# Minibinder substitutions against a glycosyltransferase domain

A tryptophan in a β-strand marked the binding site on the target, a glycosyltransferase subfamily 4-like N-terminal domain-containing protein from the Parcubacteria group. All structures and binding outcomes here were computed, and none was measured experimentally.

Target sequence: MKIAIFHDYFRVMGGAEKLVLIMAKNLNADIVTSEINPEILKDEEFKDINIIPLGKLSKFSHLLPNICMKRFSKCDFSNKYKLFIFSGNFSIYAAEKHKPNIWYCHTPLRGLYDLKNEK

Starting 80-residue minibinder: MTVQEIFTKLIPILIDSGEEFELNYNPLNIRIVIKYNSDDDDKFKVYAGYGDDTYKFETDDIDEISELVEKLFDLAEEKN

Here is the predicted structure of the unmutated complex.
Amino acid sequence: MKIAIFHDYFRVMGGAEKLVLIMAKNLNADIVTSEINPEILKDEEFKDINIIPLGKLSKFSHLLPNICMKRFSKCDFSNKYKLFIFSGNFSIYAAEKHKPNIWYCHTPLRGLYDLKNEK
Amino acid sequence: MTVQEIFTKLIPILIDSGEEFELNYNPLNIRIVIKYNSDDDDKFKVYAGYGDDTYKFETDDIDEISELVEKLFDLAEEKN
């Protein structure tokens, strides 16, 4: 099955970025991302992974959310993959055009679950 | 691999990362949430379901989580 993992951006190698790489390797999936810092691409961990940036690295970080939302809303990979996995807050703006999909979130809605006490 | 198999394969990968997480398969409205258990460091809190209802249990056994996911996919597919 051809799988794409959509991740907000790869500006630094944080925990979320490392985990997306692990998922991509285990699933033999491609990565689609708004932008990637070229210094990160030098890391050997990326050597065998197909990563598709949607645009160039942004110079103005305060505009990053709007840039990400626009890029993900406009892209269309629906004819190239069979399953889409979304990681992050902005990649989900691609969800309307990219189905079927799985949403992955690092920060579950703790307050809602804790307050609800589950039925 | 099927979507169910991919979804199930992600669970141990994400648990091994040590992070709390949520996975949602939107076409069938299937979800699973793994959180730390402040009352028992040896077990996770698991919130799982399909549709409008969420069910909670605690476990230290990843196979129990995987078995639950299989049942959720079966139930959701029968409704659709």
């Amino acid at each position: 099955m051809k799988i794409a993992i959509f991740h907000d951006y790869f500006r630094v190698m944080g925990g979320a970025e490392k985990l997306v790489l692990i998922m991509a390797k285990n699933l033999n999936a491609d990565i689609v991302t708004s932008e990637i810092n070229p210094e990160i691409l030098k890391d050997e961990e990326f050597k065998d992974i197909n990563i598709i940036p949607l645009g160039k690295l942004s110079k103005f970080s305060h505009l990053l959310p709007n840039i990400c939302m626009k890029r993900f809303s406009k892209c269309d990979f629906s004819n190239k993959y069979k399953l889409f996995i979304f990681s992050g807050n902005f990649s989900i703006y691609a969800a309307e055009k990219h189905k079927p999909n799985i949403w992955y979130c690092h920060t579950p809605l703790r307050g809602l679950y804790d307050l609800k006490n589950e039925k | 691999m099927t979507v169910q198999e991919i979804f199930t394969k992600l669970i141990p990968i994400l648990i091994d990362s040590g992070e709390e997480f949520e996975l949602n398969y939107n076409p069938l409205n299937i979800r699973i949430v793994i959180k730390y258990n402040s009352d028992d460091d040896d077990k996770f809190k698991v919130y799982a379901g399909y549709g409008d209802d969420t069910y909670k249990f605690e476990t230290d056994d990843i196979d129990e989580i995987s078995e639950l996911v299989e049942k959720l996919f079966d139930l959701a597919e029968e409704k659709n």

The binder's first strand paired with the target's backbone at N101, W103 and C105. Its first helix lay against a hydrophobic patch that included target L19, M23, L27, L83 and I102, while its other strands reached the loop around target Y113. Each mutant was made from, and compared with, the best design so far, called the working design. All substitutions were in the binder.

## 1. V3F

Given V3F, the mutant was expected to bind about as well as the working design. Valine, early in the first helix, had touched target L83, and phenylalanine also reached target M1 and P100. The wider contact brought no clear benefit, and valine stayed.

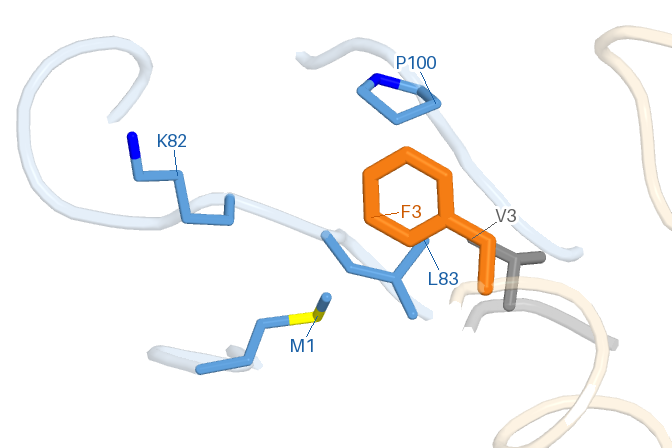
V3F beside target M1, L83 and P100, with the old side chain gray, the new one orange and target residues blue. Only one of the repeated predictions is pictured each time, with dashes for its possible hydrogen bonds; the text goes by what most predictions agree on, which may be fewer bonds.

## 2. E22A

By the model's reckoning, E22A was a stronger binder, and it became the working design. Alanine kept glutamate's backbone hydrogen bond to target C105 and its contact with target P108, so the contacts did not explain the gain. Removing a charge from this largely nonpolar stretch may have lowered the cost of shedding water.

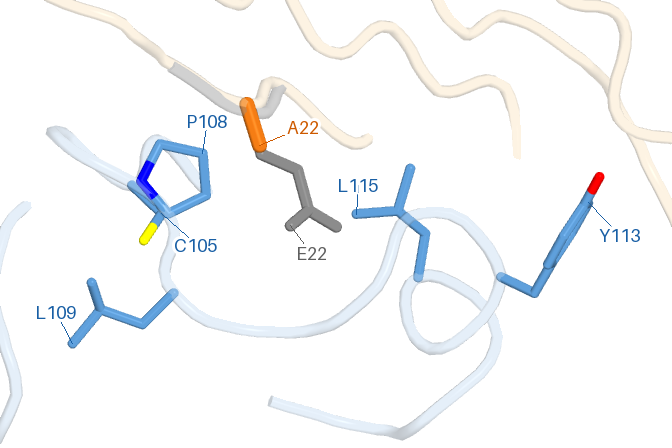
E22A near target C105, P108 and Y113.

## 3. F21I/R31M/K56M

The predicted effect of F21I/R31M/K56M was a large drop in binding, and the mutant was discarded. In the first strand, phenylalanine had rested against target Y104, which isoleucine only grazed. M31 lost the arginine's contact with target L115, and position 56 had no stable contact either way. Loss of aromatic packing was a plausible cause, but no substitution was tested alone.

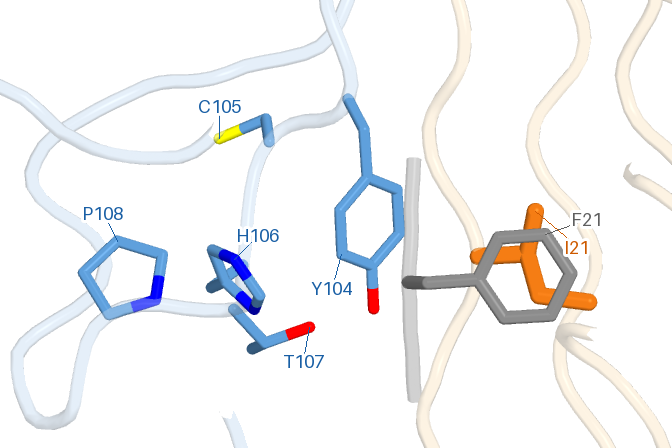
F21I near target Y104, H106 and P108.

## 4. I6V

In silico, the affinity of I6V was on par with the working design. The shorter helix side chain gave up target M1 but still met target I3, L27 and L83, which apparently sufficed. Isoleucine was retained.

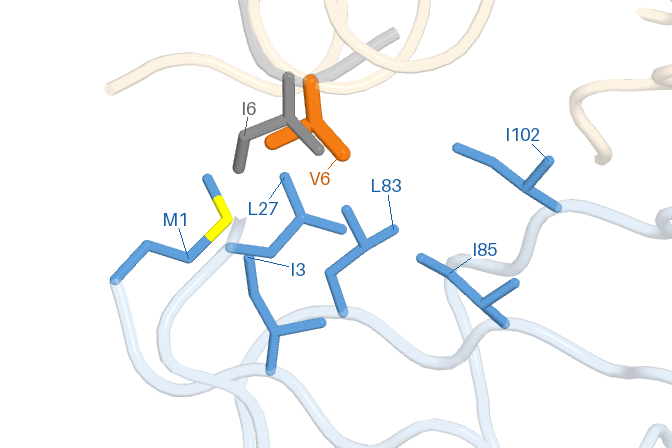
I6V among target M1, I3, L27 and L83.

## 5. V3T/E20K/Y47I

The computed verdict on V3T/E20K/Y47I was reduced binding, so it was dropped. Threonine kept target L83 but lost M1. Loop residue 20 reversed its charge and exchanged a backbone hydrogen bond with target T107 for contact with P108. In the third strand, I47 brushed target L115, where tyrosine had lacked a steady partner. The decline could not be assigned to any one change.

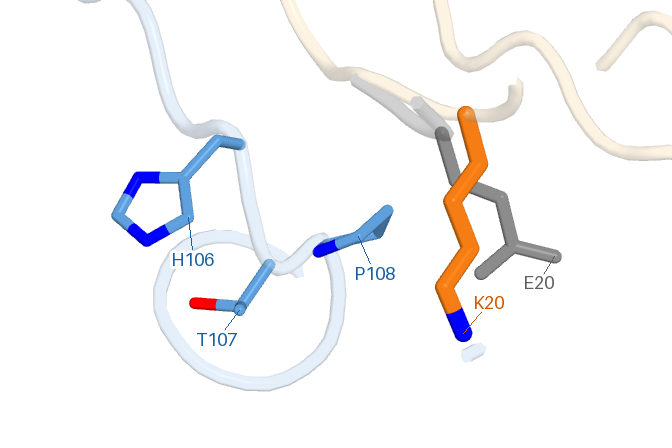
E20K beside target H106, T107 and P108.

## 6. R31Y

With R31Y, the mutant was expected to equal the working design in binding. In the second strand, arginine had lain against target L115, whereas tyrosine met target Y113 and K116. The exchange appeared to be an even one, and arginine stayed.

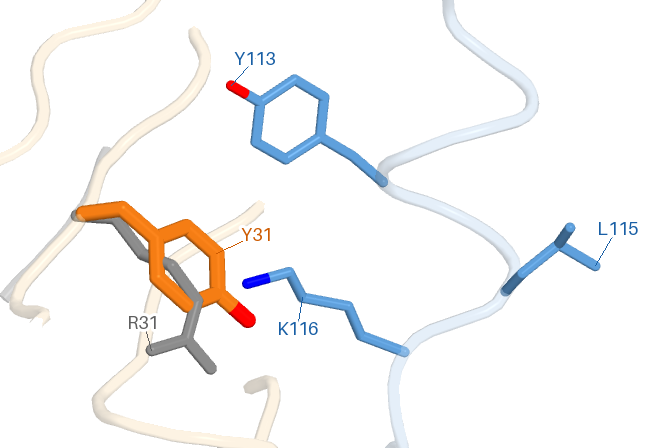
R31Y near target Y113, L115 and K116.

## 7. V3D

The model rated V3D a stronger binder, making it the new working design. Valine had packed against target M1 and L83, while aspartate only skimmed these and P100, so added contact was not the explanation. A negative charge often stabilizes the first turn of a helix, and it may have done so here.

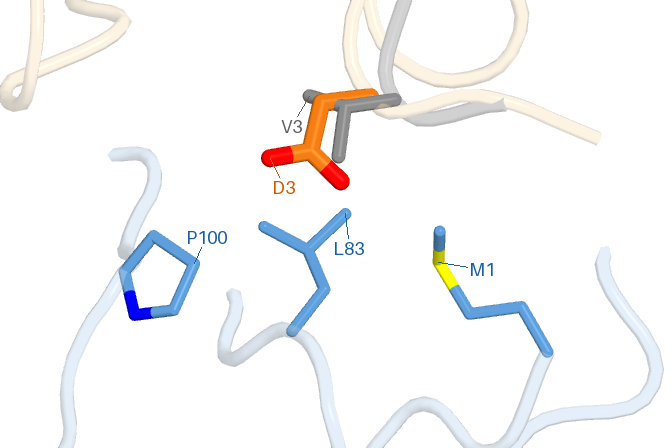
V3D near target M1, L83 and P100.

## 8. D53G

Predicted target engagement with D53G was comparable to that of the working design. Glycine removed a salt bridge from the fourth strand to target K119. Such pairs often contribute little when water competes for both charges, which may have applied here. Aspartate was kept.

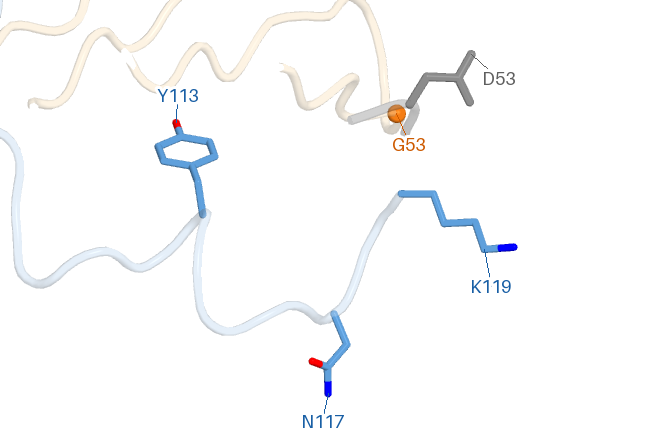
D53G near target Y113, N117 and K119.

## 9. K9R/E19N/T54S

The modelled affinity of K9R/E19N/T54S matched the working design, and the set was not adopted. Arginine preserved the helix's hydrogen bond to the backbone of target N26. Loop residue N19 settled against target H106, which glutamate had only brushed, while S54 in the fourth strand lost threonine's contact with target L115. These changes may have been individually minor or have offset one another.

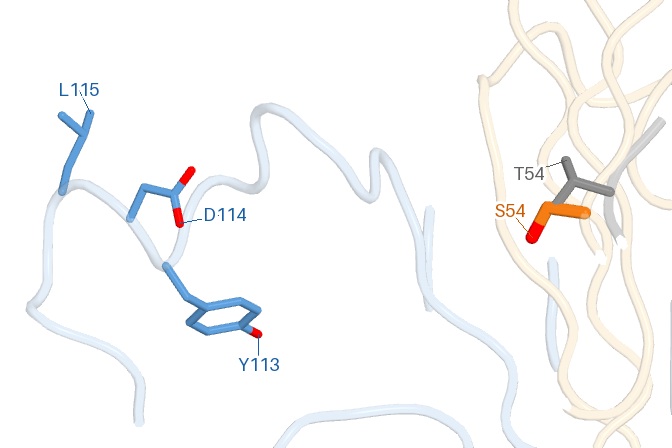
T54S beside target Y113, D114 and L115.

## 10. I6V/E20D/N24I

The computed verdict on I6V/E20D/N24I was improved binding, and all three substitutions entered the working design. V6 still met target I3, L27 and L83. D20 touched target P108 in place of the glutamate's backbone hydrogen bond to T107. I24 kept the backbone pairing with target W103 and added side-chain contact with W103 and L112.

Isoleucine suits both a β-strand and hydrophobic neighbors, making N24I an attractive explanation. I6V alone had been neutral in an earlier background, but neither N24I nor E20D was isolated.

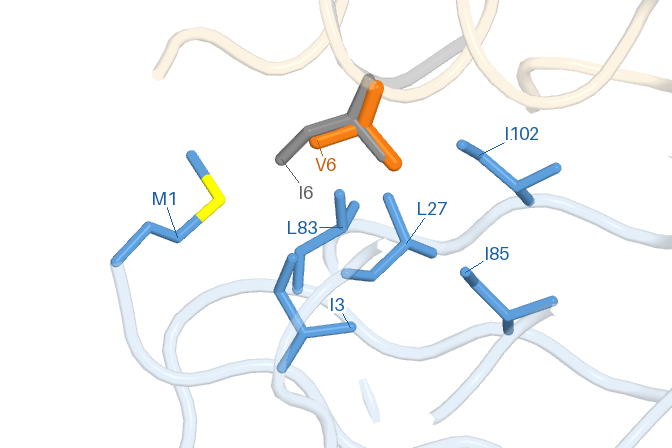
I6V among target I3, L27, L83 and I102.

## 11. D53G

Given D53G in this new background, the mutant was expected to bind as well as the working design. The salt bridge and packing with target K119 disappeared, as did binder Y55's contact with that lysine. The ion pair again seemed dispensable, though aspartate remained.

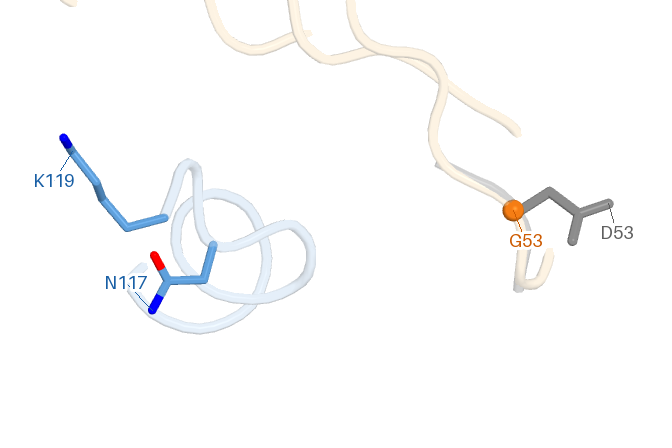
D53G beside target N117 and K119.

## 12. D3A

By the model's reckoning, D3A was a weaker binder, and it was rejected. Both side chains touched target L83, so local contacts did not account for the decline. With valine and phenylalanine having performed alike, the result suggested that aspartate's advantage lay in its charge or polarity rather than its size.

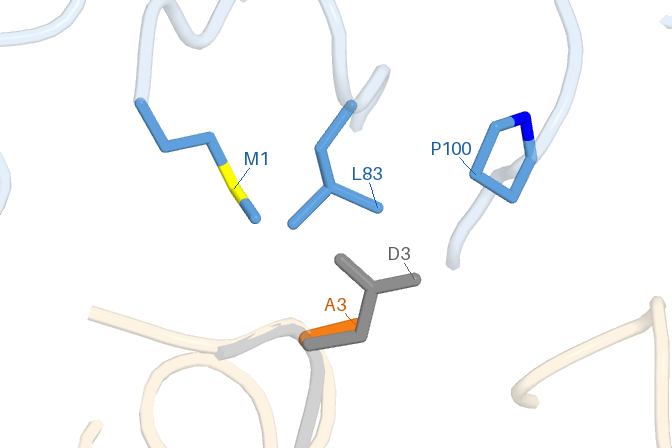
D3A near target M1, L83 and P100.

## 13. F7E/Y47V/D53E

The predicted effect of F7E/Y47V/D53E was a severe loss of binding, and it was set aside. The mutant could not be placed reliably on the target, leaving its contacts unknown. Previously, F7 had met target I102, Y47 had met target Y113 and L115, and D53 had paired with target K119. Putting a charge on the helix's hydrophobic face was a likely cause, although shrinking Y47 could also have contributed.

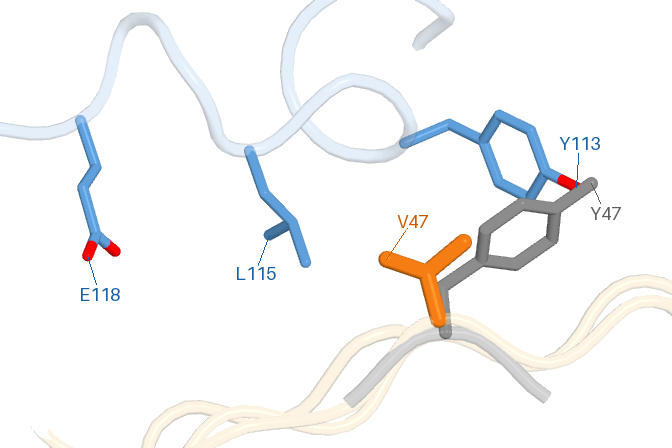
Y47V near target Y113, L115 and E118.

## 14. F44N

In silico, F44N was level with the working design in affinity. Neither side chain at this third-strand position made lasting contact with the target, which probably explained the tolerance. Phenylalanine stayed.

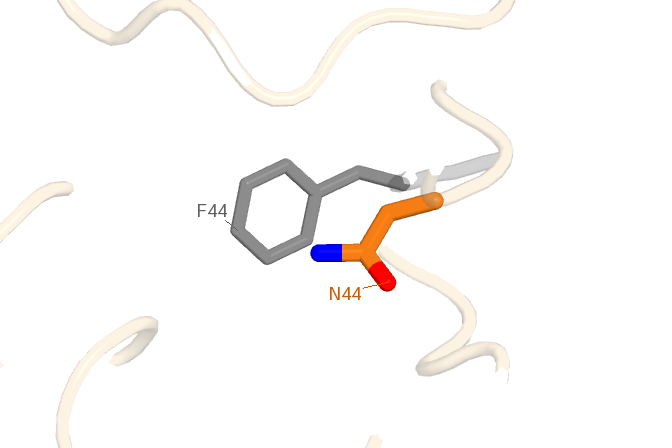
F44N, with no target residue close enough to be drawn.

## 15. S17T

The computed verdict on S17T was essentially unchanged binding. Both residues, late in the first helix, touched target L19, and the extra methyl group found no new partner. Serine was retained.

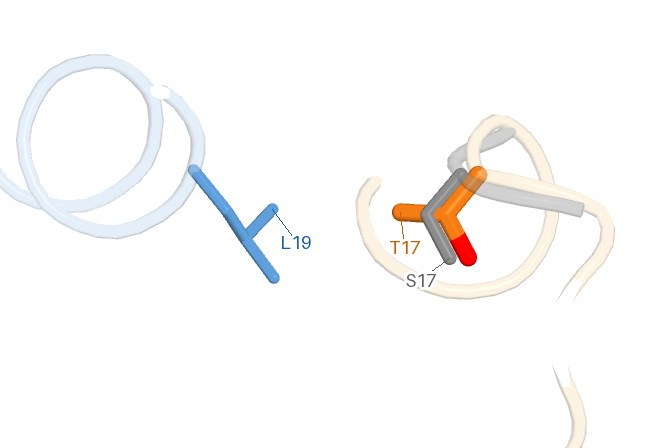
S17T beside target L19.

## 16. I34V

With I34V, the mutant was expected to match the working design in binding. This second-strand position had no persistent target contact before or after, consistent with a conservative change outside the interface. It was not carried forward.

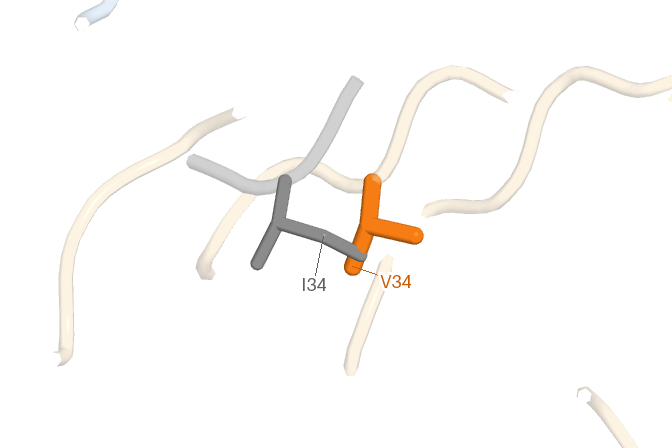
I34V, with no target residue close enough to be drawn.

## 17. Y55F

The model judged Y55F about as good a binder as the working design. Without its hydroxyl, this fourth-strand residue lost contact with target K119, again suggesting that the lysine contributed little. Tyrosine was kept.

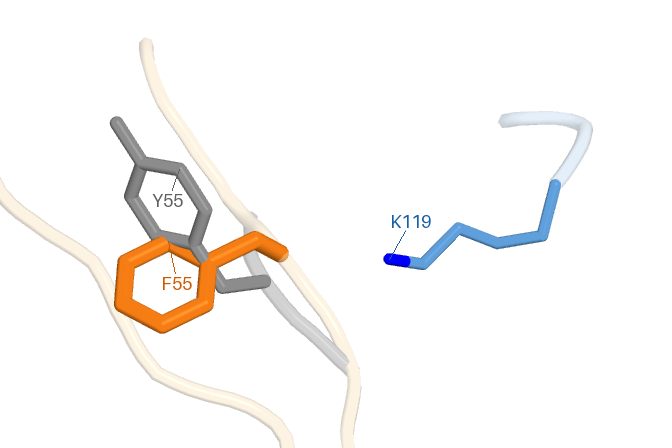
Y55F near target K119.

## The resulting design and what the target favors

The best design overall came from mutant 10 and carried V3D/I6V/E20D/E22A/N24I. It was predicted to bind far better than the starting design, with a confidently modelled interface.

Final sequence: MTDQEVFTKLIPILIDSGEDFALIYNPLNIRIVIKYNSDDDDKFKVYAGYGDDTYKFETDDIDEISELVEKLFDLAEEKN

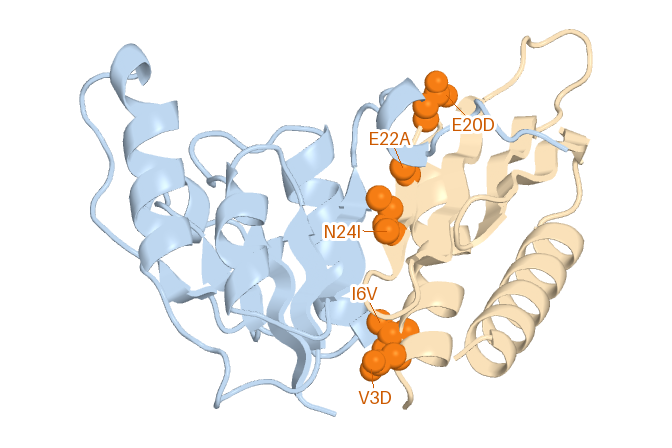
The final complex, with the target pale blue, the binder pale orange and side chains that differ from the start as orange spheres.

The predictions favored a binder that paired its backbone with target N101, W103 and C105, using binder positions 26, 24 and 22. Nonpolar side chains suited this strand: alanine outperformed glutamate at 22, and the best design placed I24 against target W103 and L112, with F21 and L23 against target Y104. Alongside, binder V6, F7, L10 and L14 covered the hydrophobic patch, with valine or isoleucine acceptable at 6. Aspartate was preferred at position 3, where extra bulk had not helped.

Binder contacts with target K119 appeared optional, and small changes at binder positions 17 and 34 were tolerated. The largest predicted losses came from mutants that replaced interface aromatics, so the predictions argued against shrinking binder F21 or Y47 or putting a charge at F7, although each of these changes was tested only in combination.